Interviewer: What are we starting from?
The target is a VRR-NUC domain protein from environmental samples, possibly one domain of it: MRENFVEKKLKLAAESFRGVAIKFVSPSLTGVPDRIVILPKGKICFVELKAPRRKPSKMQRYVLRKLYRLGARVAVVDNVVTAKRLIEVLIR
The starting nanobody, numbered sequentially along its chain: QVQLQESGGGLVQAGGSLRLSCAASGNISSNFEVGWYRQAPGKERELVASIDSDGSTEYADSVKGRFTISRDNAKNTVYLQMNSLKPEDTAVYYCAAPRTLGGGGFIMWASDDAYWGQGTQVTVSS

Here is the predicted structure of the unmutated complex.
């Protein structure tokens, strides 16, 4: 299963709750999460997308940890089921 | 599916020490932080200490130099060594671990969607 299926499901799940899943790009920082998910009432999560059975790299974990320590919500999503689950958890 | 069990709380005189344990039954993601939190009466729950999979730690300013977080991966347990305890450390202490999403996926934030233990009371008398 390819990463683009996971991305599509994440986007569709966010949109079903009137949210967005937009690409996050930083020209100056390697390893930033792939997406920012924003749901109504300011529910925001940085999401690292991985193909099934892939884990975040050391650099990606460092960036996720840095964001987490600043108070951000972070997640790793590596399959279509977990993409939908993340959105259901975040909206609550 | 994970259950977290805190232990090691109790009543101790100021200046004393306690060691809290957070034992996990099930898969905790080893790819992200596990944390200790506390909530005193009438106050919000706050982060006390956290430890990442690479051993990096973070401490609240109020506990730096007195508390030490550590992890024993073989026992699937995270510890909080609390030294030089003060009455203001009195609180219920909770551990929290990333919620697994299946496969390698996880969620981490302090309040709503991590796995939480039921808490252990720490009471420091003057």
């Amino acid at each position: 299963m390819r990463e683009n299926f996971v991305e599509k499901k994440l986007k569709l799940a966010a949109e079903s709750f009137r949210g967005v899943a937009i690409k996050f790009v930083s020209p100056s920082l390697t390893g930033v999460p792939d997406r920012i998910v924003i749901l109504p009432k300011g529910k925001i999560c940085f999401v690292e997308l991985k193909a099934p059975r892939r884990k975040p790299s050391k650099m990606q974990r460092y960036v996720l940890r840095k964001l987490y320590r600043l108070g951000a919500r972070v997640a790793v999503v590596d399959n279509v089921v977990t993409a939908k689950r993340l959105i259901e958890v975040l909206i609550r | 599916q994970v259950q977290l069990q805190e232990s090691g709380g109790g009543l101790v005189q100021a200046g004393g020490s306690l060691r809290l344990s957070c034992a996990a039954s099930g898969n905790i993601s080893s790819n992200f932080e596990v944390g200790w939190y506390r909530q005193a009466p009438g106050k919000e729950r706050e982060l006390v200490a956290s430890i990442d999979s690479d051993g990096s730690t973070e401490y609240a300013d109020s506990v730096k130099g007195r508390f030490t977080i550590s992890r024993d991966n073989a026992k699937n347990t995270v510890y909080l060594q609390m030294n030089s305890l003060k009455p203001e450390d009195t609180a219920v202490y909770y551990c929290a671990a990333p919620r697994t999403l299946g496969g390698g996926g996880f969620i981490m934030w302090a309040s709503d969607d991590a796995y939480w233990g039921q808490g252990t009371q720490v009471t420091v008398s003057s």

Designer: Its CDR3 lies along a target strand, with F106 and M108 making backbone hydrogen bonds to the target's V76 and V74. The binder's L101, I107 and W109 rest on a neighboring target helix, from T82 to L90. CDR1 and CDR2 meet another helix, where the binder's E33, D52 and E58 form salt bridges with the target's R65 and R69. These structures and every change in binding are computed predictions, unconfirmed by measurement.

Interviewer: The first step makes F106W and I107L in CDR3. What happens?

Designer: Predicted affinity increases greatly, and this becomes the parent, the design that further mutations build on. W106 keeps the backbone bond and packing at the target's V76, and its larger ring also reaches L64, V74 and A75. L107 adds the target's A75 and L90 to L86. Fuller coverage of this hydrophobic surface probably outweighs a lost bond from the binder's G105 to target D78, though the credit is shared.

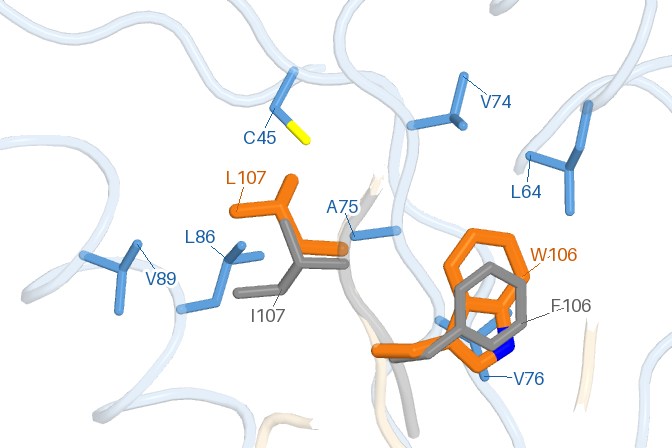
F106W and I107L near target L64, V76 and L86, with old side chains gray, new ones orange and target residues blue. Throughout, dashed lines are the polar contacts of just the one model drawn; the text counts only contacts that most of the models share.

Interviewer: What about S53T in CDR2 with L101F in CDR3?

Designer: That scores far below the parent. T53 hydrogen-bonds to the target's R61, which serine only grazes in the parent. But where L101 nestles against the target's T82, R85 and L86, F101 merely brushes R85. A rigid ring may fit that helix surface poorly.

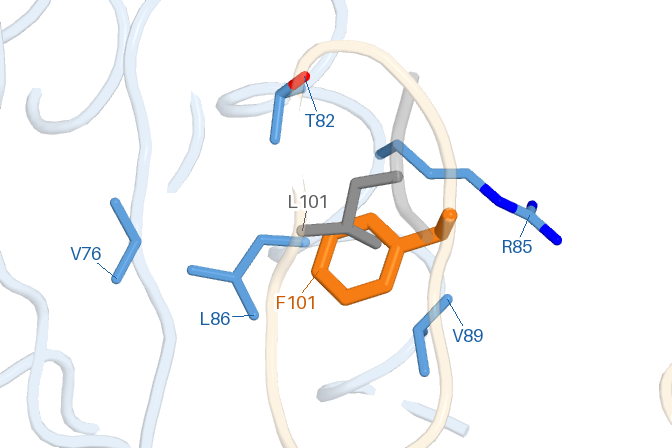
L101F beside target T82, R85 and L86.

Interviewer: And L101I with M108L?

Designer: It ranks far worse, and no reliable pose emerges. In the parent, M108 leans on the target's Y68 and bonds to the V74 backbone. Both mutations stay hydrophobic but alter branching, so shape may matter at one or both sites.

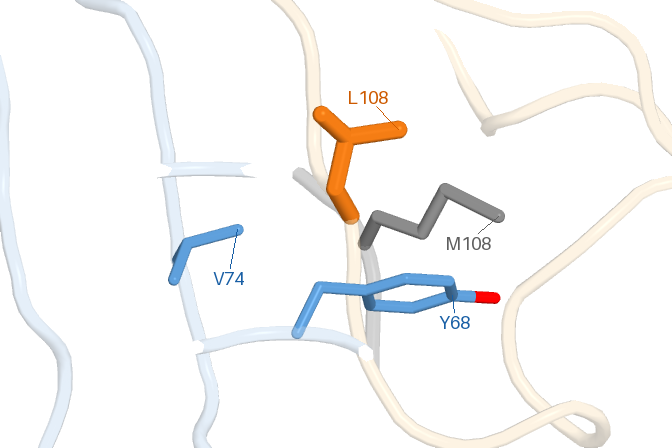
M108L with target Y68 and V74.

Interviewer: How do W106Y and A110W fare?

Designer: They bring a large predicted loss and leave the binding mode uncertain. Tyrosine offers a smaller, more polar ring to the target's L64 and V74 to V76, while tryptophan adds bulk where A110 already meets target Y68. Either could be responsible.

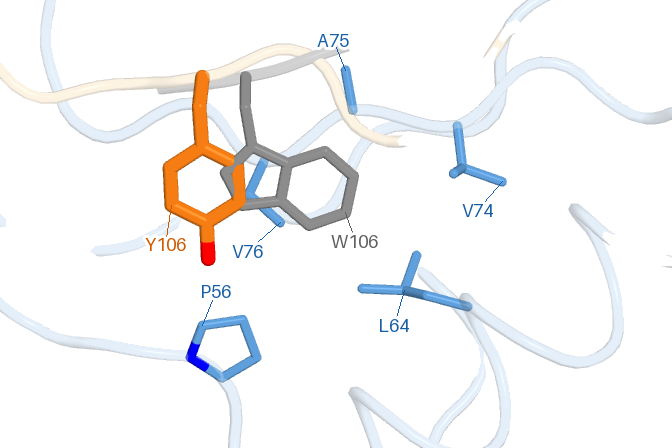
W106Y among target L64, V74, A75 and V76.

Interviewer: Next come D52Q and E58N, both in CDR2.

Designer: Predicted affinity decreases sharply. The parent's D52 forms salt bridges with the target's R61 and R65, and its E58 with R65 and R69. The neutral amides hardly engage those arginines, and a new hydrogen bond from the binder's Y37 to target Y68 does not compensate. This helix seems to want negative charge opposite it.

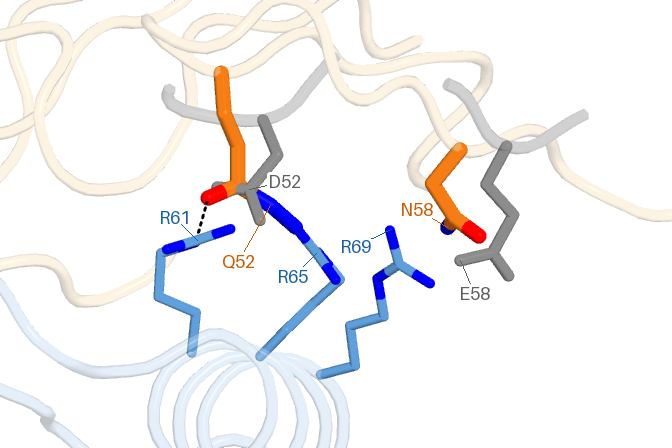
D52Q and E58N facing target R61, R65 and R69.

Interviewer: What does D52E with L101V do?

Designer: The pair scores well below the parent, by a large margin. E52 retains the salt bridges to the target's R61 and R65, though not aspartate's packing against R61. The shorter V101 holds target R85 but loses T82 and L86. Keeping the charge is not enough here, perhaps because packing thins at both sites.

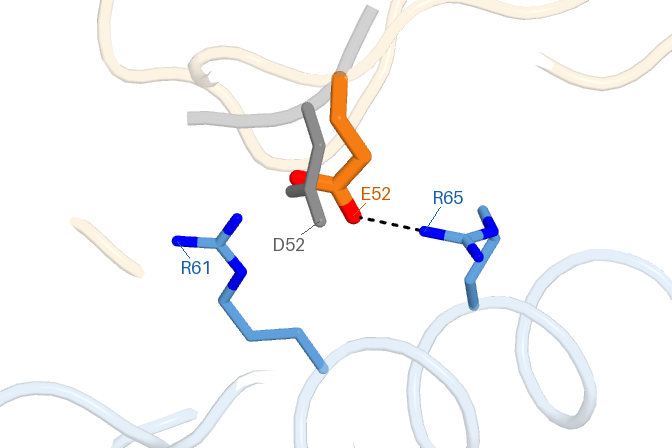
D52E with target R61 and R65.

Interviewer: And S50L in CDR2 with G104V in CDR3?

Designer: That ranks far worse, with no trustworthy placement on the target. The parent's S50 hydrogen-bonds to target R69, which a leucine side chain cannot do. G104 bonds through its backbone to target D78, and valine might restrict the loop shape that allows this.

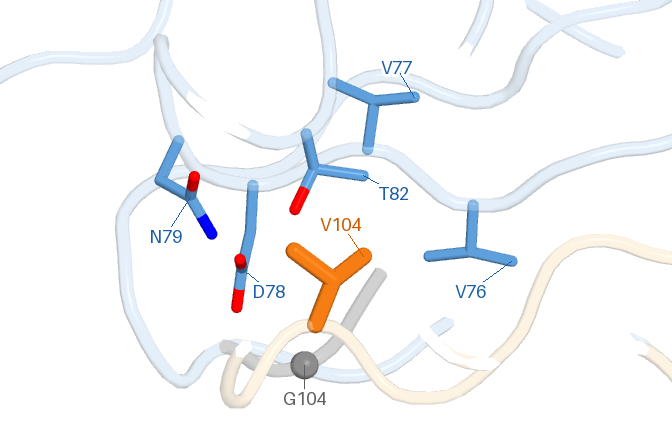
G104V near target V76, D78 and T82.

Interviewer: What follows from N31Q in CDR1 and G102T in CDR3?

Designer: A large predicted loss. N31 skims the target's K55, and G102 its D78 and T82, but neither replacement holds a lasting contact. The binder shifts: G105 gains a backbone bond to target D78 and E58 meets Y62, while W106 trades its grip on V76 for packing on V77. Even lightly touching residues may help set the pose.

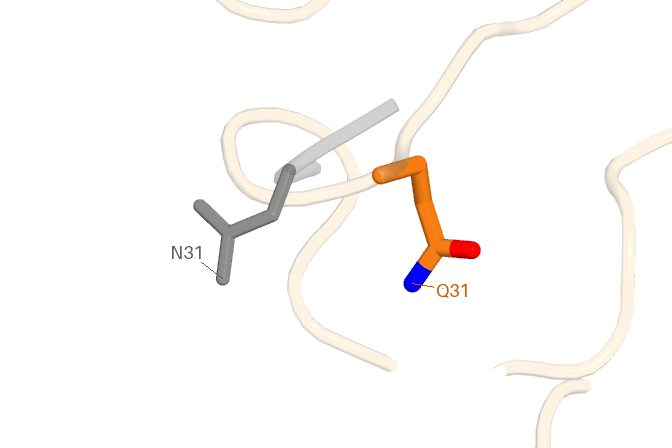
N31Q, with the old binder laid onto the new pose and no target residue close enough to draw.

Interviewer: How about W109Y and S111E in CDR3?

Designer: This scores above the parent and replaces it. Y109 still lies against the target's R73 but lacks tryptophan's hydrogen bond to the G71 backbone. S111 grazes G71, whereas E111 has no persistent contact. The binder's R99 also ends up near target R92, positive against positive. These contacts do not explain the predicted gain.

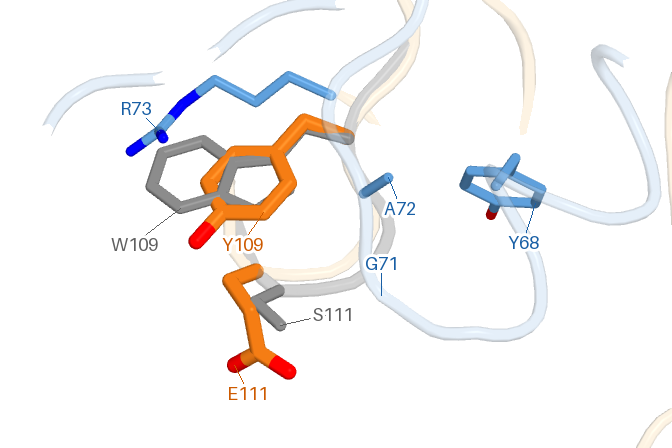
W109Y and S111E near target Y68, G71 and R73.

Interviewer: Then S50F with L101N?

Designer: Predicted affinity decreases steeply, and the complex cannot be placed with confidence. Phenylalanine removes the hydroxyl that bonds to target R69, and asparagine puts a polar group where leucine packs against target T82, R85 and L86. Both are plausible costs.

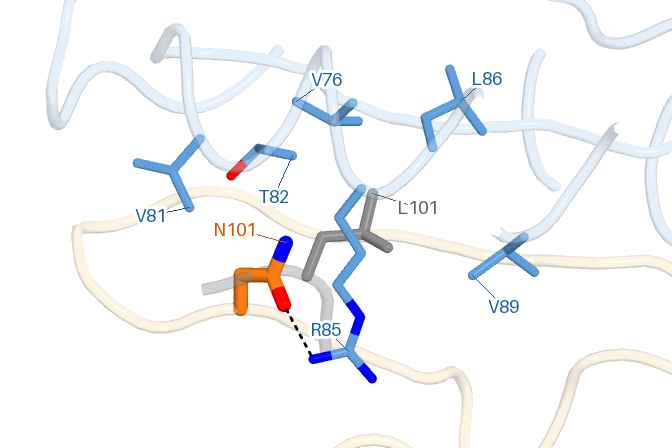
L101N beside target T82, R85 and L86.

Interviewer: What about D52S with the CDR3 mutation G105P?

Designer: It ranks far worse, without a dependable pose. Serine cannot reproduce the salt bridges to target R61 and R65. G105 only skims target V76 and D78, but proline would constrain the backbone right beside the binder's strand-pairing W106.

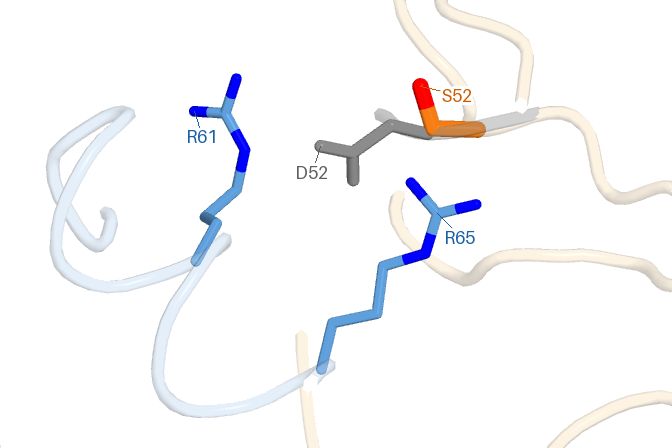
D52S opposite target R61 and R65.

Interviewer: And R99E with Y109Q, both in CDR3?

Designer: There is a predicted gain, so this is the new parent. R99 rests on the target's V89 but sits near the like-charged R92; E99 turns that likely repulsion into a salt bridge. Q109 gives up tyrosine's packing on target R73 for glancing contacts. Elsewhere, the binder's F32, L47 and L107 pick up target V74, R69 and V89 respectively, while A110 leaves Y68. The charge reversal is an attractive explanation, but it is not isolated.

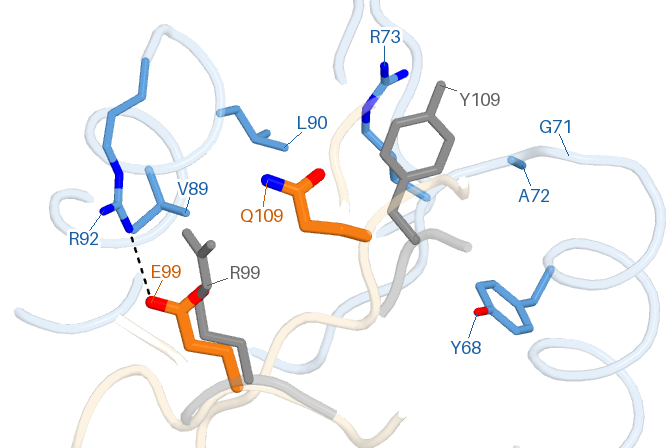
R99E and Y109Q with target R73, V89 and R92.

Interviewer: What happens with L101I and L107K?

Designer: They score far below the parent and yield no convincing pose. L107 sits among the target's A75, L86, V89 and L90, where burying a lysine's charge should be costly. Isoleucine may also disturb the fit of L101 on that same helix.

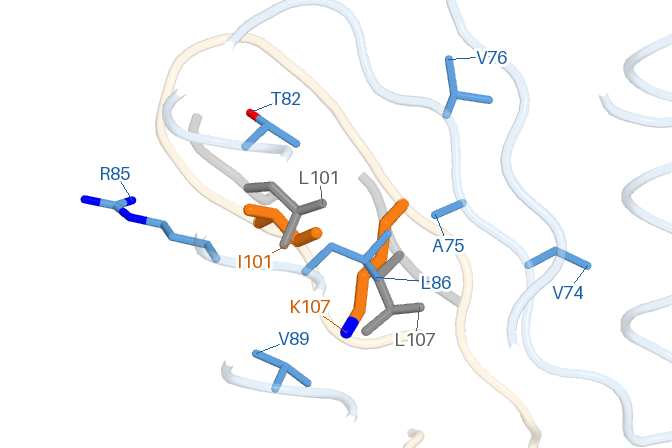
L107K and L101I near target A75, T82, L86 and V89.

Interviewer: How does F32N in CDR1 do with G103L in CDR3?

Designer: Predicted affinity decreases greatly. F32 spans the target's R61, L64, R65 and V74, and the small, polar N32 holds none of them. L103 packs against target N79, which glycine only brushes, but the binder's N31 loses target K55 and its D54 loses a salt bridge to R61. The ring probably helps seat this side of the interface.

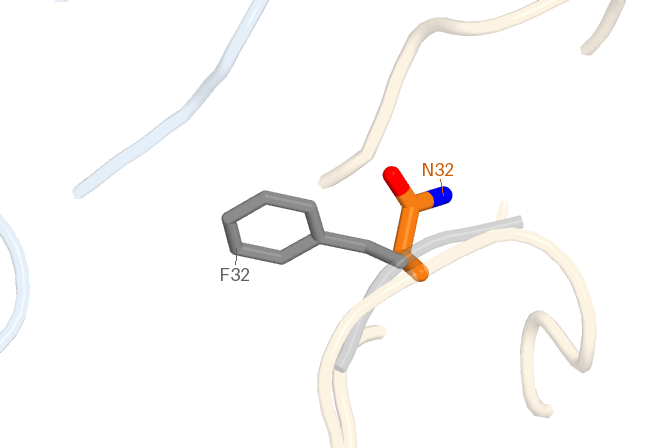
F32N, with the old binder laid onto the new pose and no target residue within drawing range.

Interviewer: And S53D with G102L?

Designer: That ranks far worse, despite appealing contacts. D53 replaces a hydrogen bond to target R61 with salt bridges to K55 and R61. L102, where glycine makes little contact, packs on target V81 and gains a backbone bond to T82. The binder's N31 loses target K55, but that hardly explains so large a drop. Losing glycine's flexibility is one possibility.

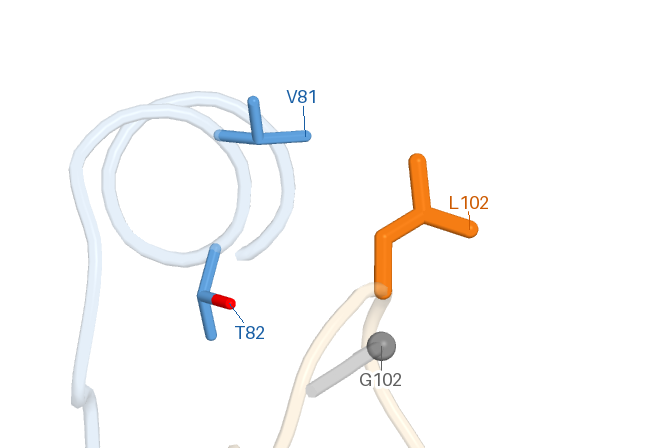
G102L with target V81 and T82.

Interviewer: What about D52E paired with L101S?

Designer: The result is a large predicted loss, with the pose unresolved. Glutamate lengthens the side chain facing target R61 and R65, and serine removes most of the one covering target T82, R85 and L86. Either change could loosen the fit.

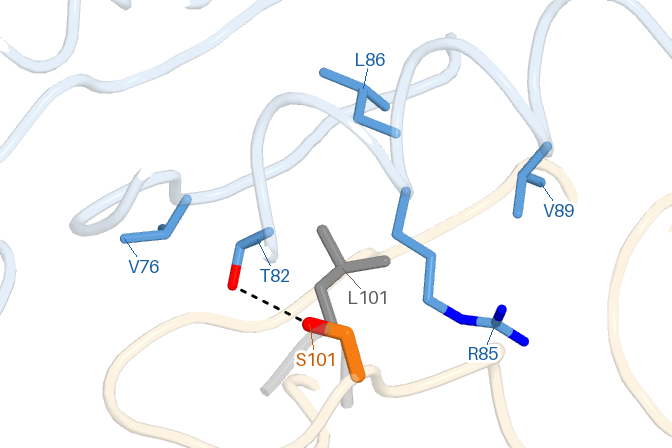
L101S near target T82, R85 and L86.

Interviewer: And S53Y with E99D?

Designer: It scores below the parent. Y53 keeps the hydrogen bond to target R61 and adds packing on K55 and R61. D99 loses the salt bridge to target R92 and just grazes V89, suggesting that aspartate is too short. The binder's M108 gains packing on target V74, but N31, F32 and E33 each lose some, so the blame cannot be assigned cleanly.

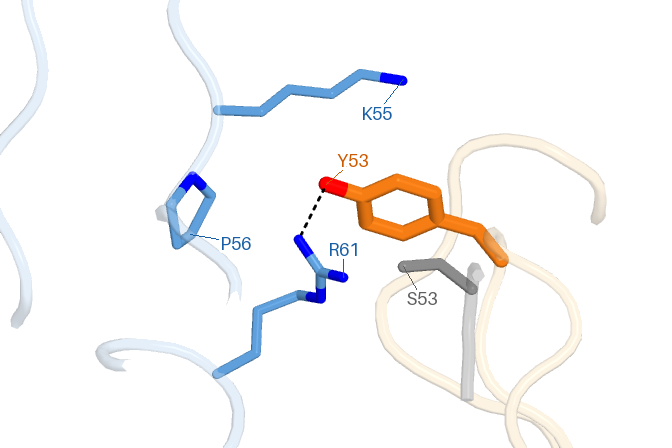
S53Y beside target K55, P56 and R61.

Interviewer: Which design comes out best overall?

Designer: The one formed by the R99E and Y109Q step. Relative to the start it carries R99E, F106W, I107L, W109Q and S111E, ranks far better, and has a confidently predicted interface.
Its sequence is: QVQLQESGGGLVQAGGSLRLSCAASGNISSNFEVGWYRQAPGKERELVASIDSDGSTEYADSVKGRFTISRDNAKNTVYLQMNSLKPEDTAVYYCAAPETLGGGGWLMQAEDDAYWGQGTQVTVSS

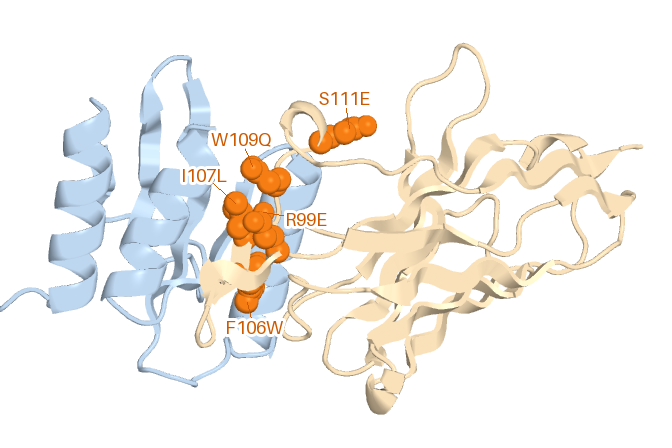
The whole final complex, with the target pale blue, the binder pale orange and side chains that differ from the start as orange spheres.

Interviewer: So what does this target want from a binder?

Designer: The predictions favor a CDR3 that pairs with the target strand at V74 and V76 and covers the hydrophobic surface around it. On the binder, that means tryptophan at 106, leucines at 101 and 107, and methionine at 108, supported by the CDR1 ring of F32. Position 109 does not seem to need an aromatic side chain.

Around that core, they favor acids facing the target's positive charges: the binder's E33, D52, D54 and E58 toward the helix bearing K58, R61, R65 and R69, E99 toward R92, and D113 toward R73. The small binder serines at 50 and 53 supply hydrogen bonds there.

The predictions argue against neutralizing the CDR2 acids, putting charge or polarity into the hydrophobic core, reshaping L101, or replacing the binder's glycines from 102 to 105. Every step changes two residues, so these preferences are inferences, and extra contacts alone do not guarantee a predicted gain.